# Side-chain changes in a minibinder against ribosomal protein uL29

The target was the large ribosomal subunit protein uL29 from a Planctomycetota bacterium.

Target sequence: MTFDALRGQPEKELQAKQNQLAQENFKAQFTTEAMTPQRGTEIRNRRRELARIRTVLEGRKALERAKAEEQTIEGKLKLLGKPHEGDQAQKRSRTKLKNRLSQVKRTIRELDALSKGK

Starting binder sequence: SEKSPEEKKKDADDVIEILRGRVNFWKKNGVPVEELEEAIEKMEEFKEQGNFKEVKELVEKHEEIMDNASELVEEKRRAS

All structures and changes in binding described here were predicted by a computational model, and none was observed in an experiment.

1. The first variant combined I18R and R77M and came out far behind the starting design in the prediction. In helix 1 of the binder, I18 had rested against the target's K76, L79 and L80, whereas R77 in helix 3 had only grazed the target loop at H84, E85 and G86. The variant could not be placed reliably on the target. A charge pushed against two leucines was a plausible cause, although the effects of the two changes were not separated.

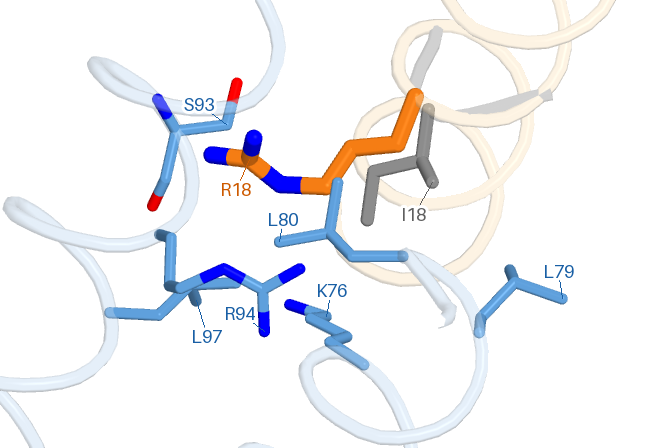
I18R near target K76, L79 and L80, with the variant laid onto the earlier pose; in close-ups the old side chain is gray, the new one orange and the target's residues blue. These views use one predicted model apiece and draw its polar contacts as dashes; a bond that most other predictions lack is treated as absent in the text.

2. With S1M and D11E, predicted affinity decreased relative to the starting design. The binder's S1 had made marginal contact with target E64 and R65, and D11 in helix 1 had formed a salt bridge with target K76. Glutamate preserved the charge but added a methylene group, which may have spoiled the geometry of that pair. No dependable binding arrangement emerged against which to check this idea.

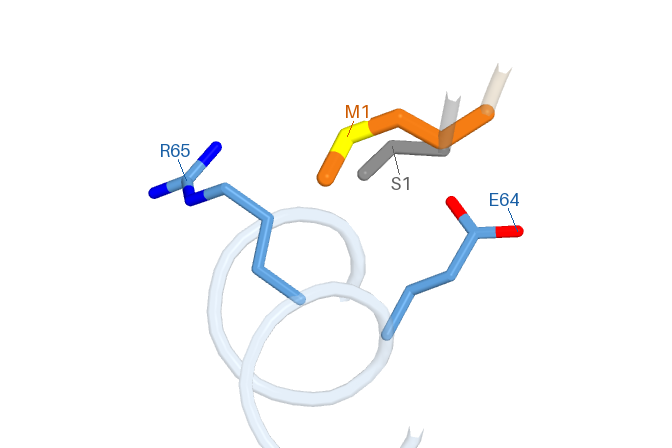
S1M beside target E64 and R65.

3. The changes K10E and D14E, both in helix 1, improved the modelled interface, and this variant became the running best. Position 10 had no lasting contact with the target before or after. D14 had lain against target K76 and paired with its charge, and the longer E14 kept both interactions while adding salt bridges to target K96 and R100. The binder's K3 also gained a salt bridge to target E69, and its V15 settled against K76. Better reach into a cluster of basic residues was the likeliest explanation, though K10E may have helped by making the binder more negative.

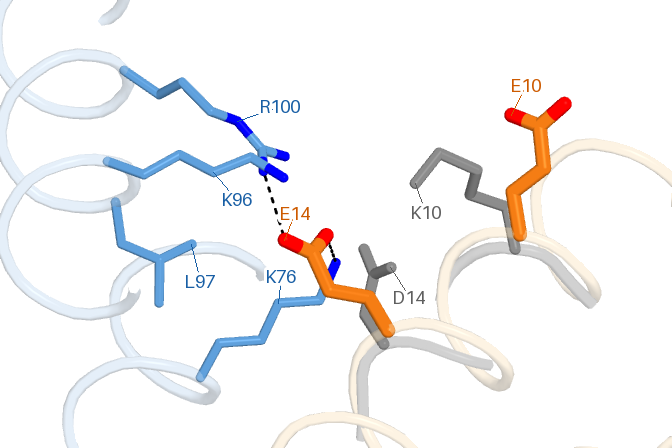
D14E and K10E, with target K76, K96, L97 and R100.

4. A variant carrying W26F and Q49N scored above the running best and replaced it. W26 in helix 1 had made no persistent target contact, and the smaller F26 just brushed target H84. Position 49, in helix 2, stayed out of the interface. Elsewhere the binder's V73 came to lie against H84, while its K3 lost the bridge to target E69 and its L19 lost contact with target L79. The smaller ring may have let the binder fit more closely around H84, but neither change was tested alone.

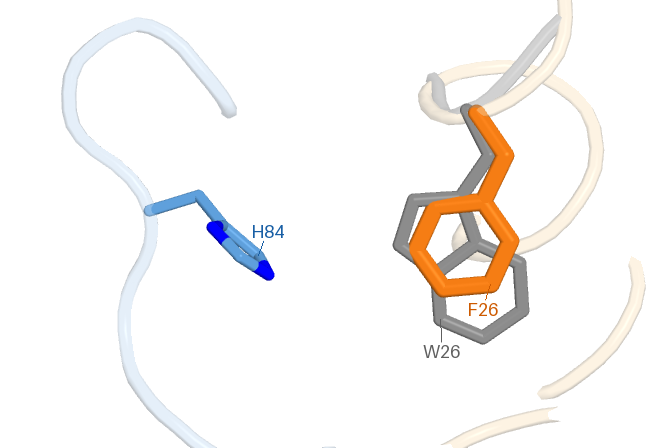
W26F and target H84.

5. The single change F25K caused a large decrease in predicted affinity. From helix 1, F25 had lain across H84, G86 and D87 of the target loop, which the lysine only skimmed. The binder also lost hydrogen bonds from R22 to the backbone of target L80, from S70 to target H84 and from S1 to target E64. New salt bridges to target E69 and E85 did not compensate. The loop appeared to favor a broad, flat ring over a flexible, charged chain.

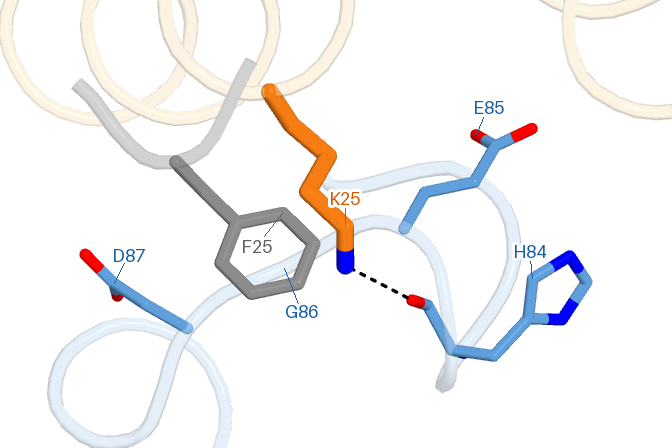
F25K beside target H84, E85, G86 and D87.

6. When V73R and E74Y were introduced in helix 3, the variant scored far below the running best. Both original side chains had touched target H84, and E74 had also formed a hydrogen bond with it. The model gave no trustworthy placement for the variant. Two bulkier residues may have crowded the histidine, but the share of each remained unknown.

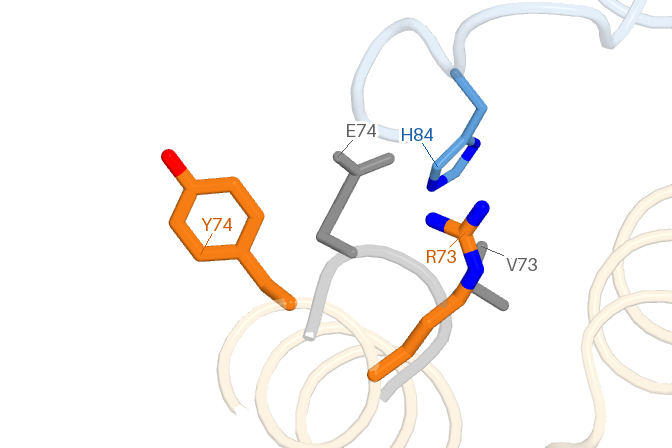
E74Y and V73R around target H84.

7. Pairing K9R with the reversal F26W put the variant behind the running best in the prediction. Neither lysine nor arginine at position 9, in helix 1, engaged the target. The restored tryptophan gave up the light contact of F26 with target H84, and the hydrogen bond from the binder's S70 to that histidine disappeared. Together with variant 4, this suggested that phenylalanine suited position 26 better, although both comparisons included a second change.

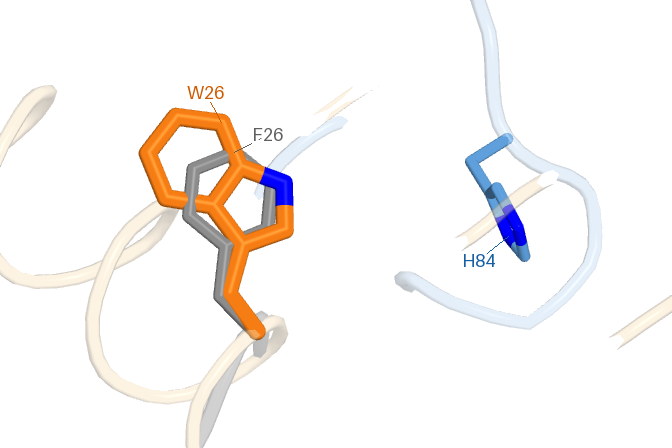
F26W and target H84.

8. With S70V and E71L in helix 3, the modelled interface deteriorated sharply. Valine lacked the hydroxyl group with which S70 had bonded to target H84, and leucine lost the faint contact of E71 with target K82. The packing of binder V73 and the hydrogen bond of binder E74 at H84 vanished as well, while binder V59 gained a contact with target L79. The result probably reflected the disruption of several interactions converging on one histidine.

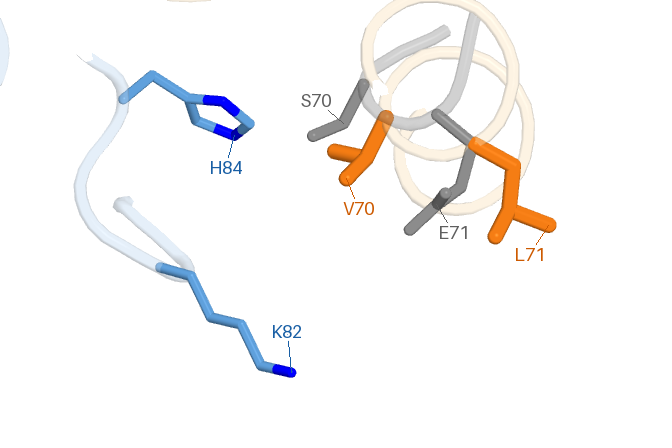
S70V and E71L, with target K82 and H84.

9. The change S1R left predicted affinity essentially unchanged, and the running best was retained. At the binder's N-terminus, serine had made a backbone hydrogen bond with target E64 and leaned on target R65, whereas arginine scarcely reached E64. These contacts seemed to be worth little, as is common at a mobile chain end.

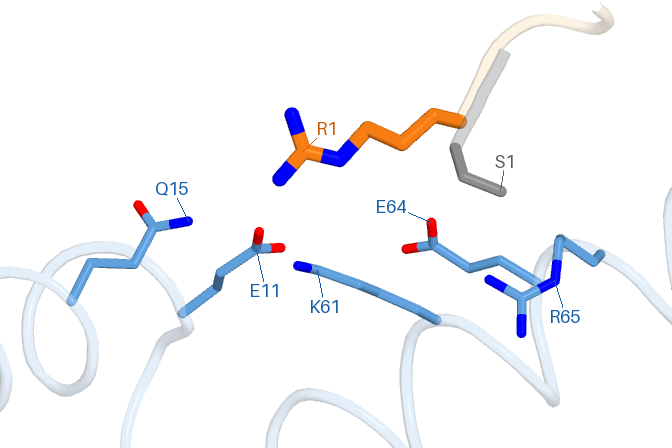
S1R, with target K61, E64 and R65.

10. The variant with E14N and F25Y scored below the running best. The binder adopted a different pose, in which N14 lay against target L50 and formed a hydrogen bond with target R54, in place of the E14 salt bridges to K76 and R100. Y25 found no stable partner, whereas F25 had covered the H84 loop. Either the lost charge or the added hydroxyl group could have unsettled the original arrangement.

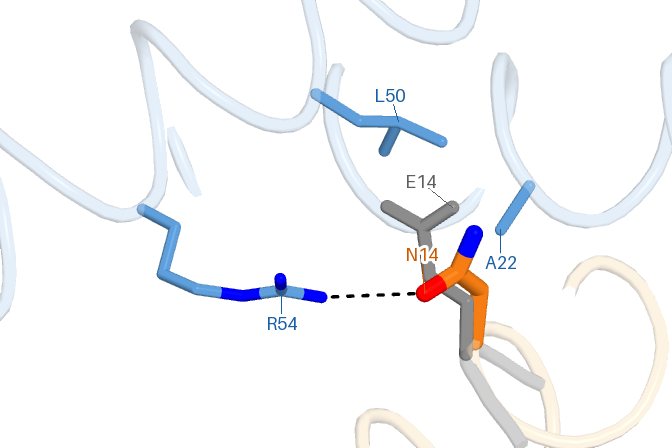
E14N near target A22, L50 and R54, with the old binder laid onto the new pose.

11. Combining E14D with E71K decreased predicted affinity greatly. The shorter D14 still paired with target K76 but no longer reached R100. K71 lost the slight contact with target K82, and the binder's E74 lost both its hydrogen bond and its packing with target H84. Placing a positive charge near K82 may have disturbed helix 3, compounding the loss of a salt bridge from helix 1.

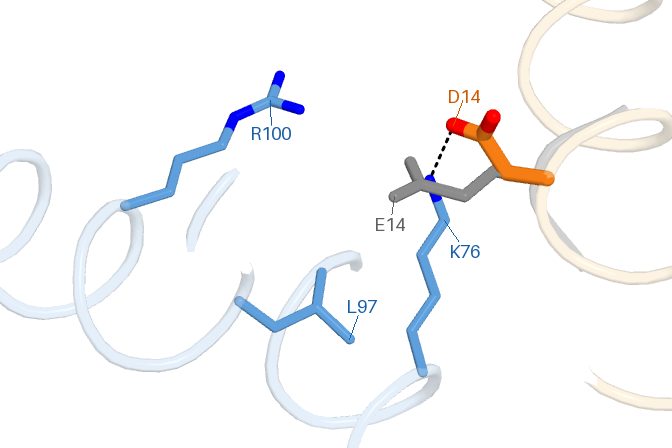
E14D, with target K76, L97 and R100.

12. The change E74D, made alone, came out ahead in the prediction and gave the new running best. E74 had rested on target H84 and formed a hydrogen bond with it. Aspartate gave up the packing, kept the hydrogen bond and added a salt bridge to target K82, while the binder's S1 lost its bond to target E64. The shorter side chain apparently held its carboxylate where it could serve both K82 and H84.

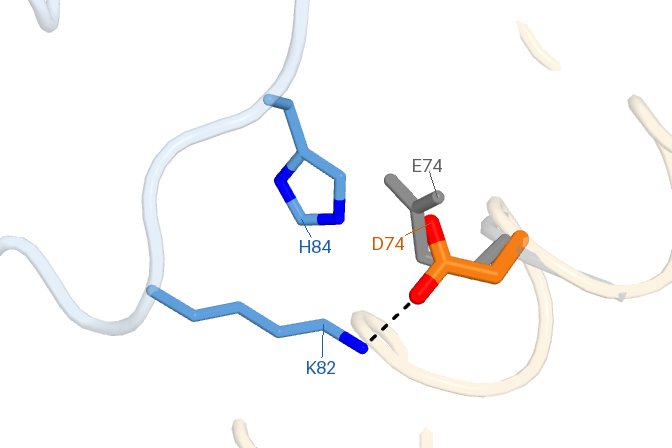
E74D, with target K82 and H84.

13. The charge reversal E14K scored far below the new running best. Glutamate had lain along target K76 and bridged to both K76 and R100, but lysine retained only a glancing contact with K76. The binder's V15 also came away from that residue. As the sole change, this showed the importance of position 14 in the model, most likely because attraction to the basic cluster had turned into repulsion.

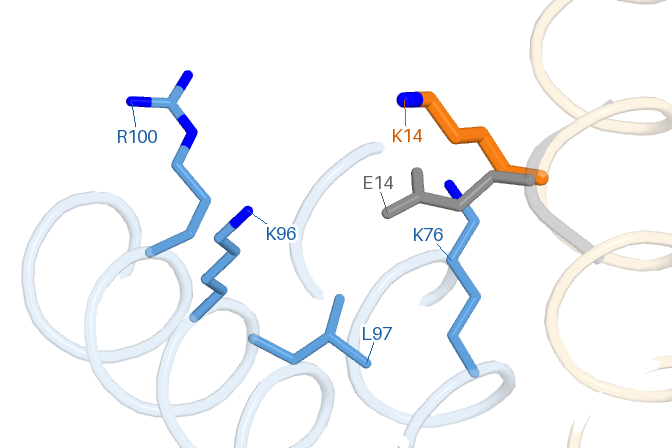
E14K, with target K76, K96, L97 and R100.

14. After E14D and F25M were made together, the modelled interface deteriorated. Aspartate again kept target K76 and missed R100, and the binder's V15 lost its packing with K76. Methionine touched target H84 and D87 just as phenylalanine had. The visible losses therefore pointed to position 14, although removing the aromatic ring may also have carried a cost.

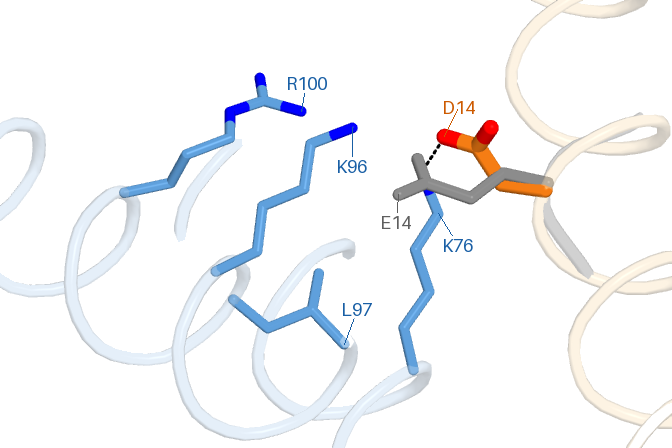
E14D beside target K76, K96, L97 and R100.

15. A variant with F25L and R77S came out behind in the prediction. Leucine stayed against target H84 but lost D87, and serine did not replace the hydrogen bond from R77 to the backbone of target E85. The binder's D11 also came close to the like charge of target E69, while its K3 and L19 regained their contacts with target E69 and L79. Both changes seemed to loosen the hold on the target loop.

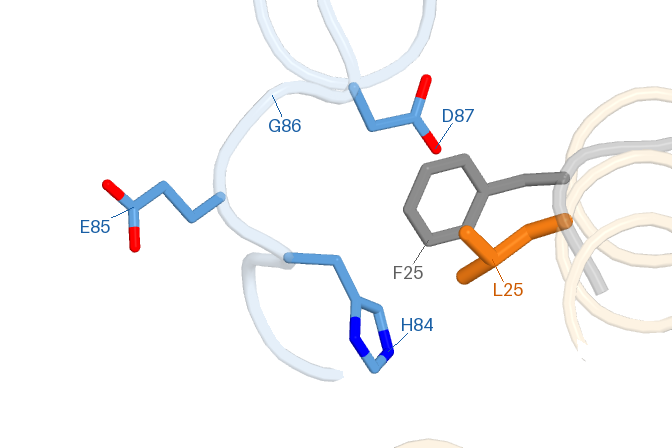
F25L beside target H84, E85, G86 and D87.

16. Made on its own, F25L decreased predicted affinity, so the running best stood. This time leucine touched both target H84 and D87, as phenylalanine had, and the same K3 and L19 contacts returned. The contacts alone thus did not explain the decrease. A flat aromatic face may have fitted the histidine and its loop better than a branched aliphatic group.

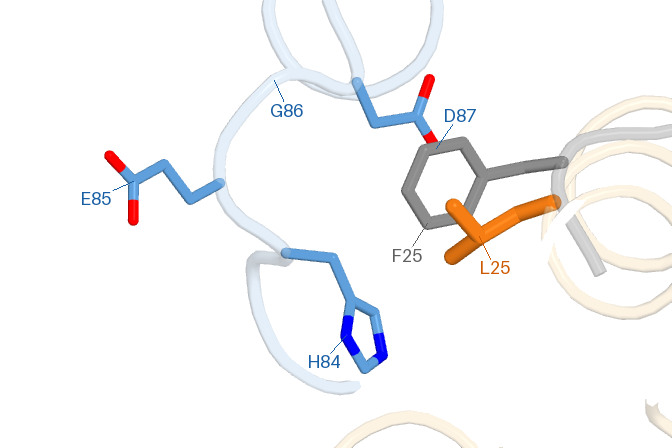
F25L, with target residues H84 to D87.

The best design overall was variant 12, which carried K10E, D14E, W26F, Q49N and E74D. It came out far ahead of the starting design in the prediction, and its interface was modelled with confidence.

Final binder sequence: SEKSPEEKKEDADEVIEILRGRVNFFKKNGVPVEELEEAIEKMEEFKENGNFKEVKELVEKHEEIMDNASELVDEKRRAS

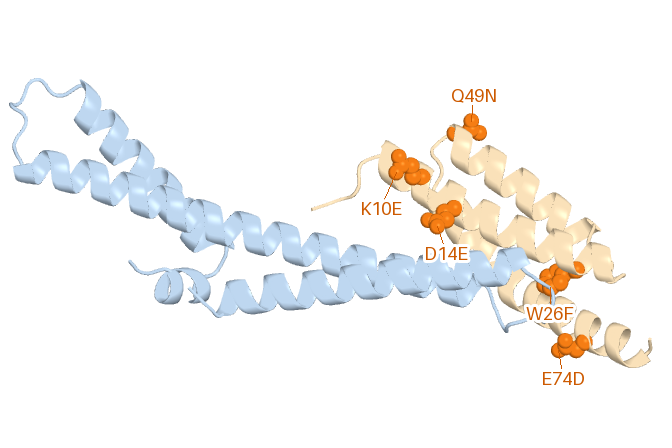
The whole final complex, with the target pale blue, the binder pale orange and the side chains that differ from the start as orange spheres.

The predictions favored a binder that matched three features of this target. The first was the basic patch at target K76 and R100, met by acidic residues at binder positions 11 and 14. Glutamate at 14 reached both partners, lysine was strongly disfavored, and variants containing aspartate or asparagine there also fell behind. The second was the nonpolar surface formed by target L79, L80 and the stem of K76. It was covered by the binder's V15 and I18, with R22 bonding to the adjoining target backbone.

The third feature was the target loop from K82 to D87. Here the predictions favored phenylalanine at binder position 25 over lysine or leucine, and aspartate at 74 over glutamate, so the preferred length of an acidic side chain depended on its site. The binder's S70, E71 and R77 completed the polar contacts with target H84, K82 and the E85 backbone. On the less certain evidence of paired changes, the features to avoid were a charge at binder position 18, tryptophan at 26, nonpolar residues at 70 and 71, a positive charge at 71, and bulky residues at 73 and 74.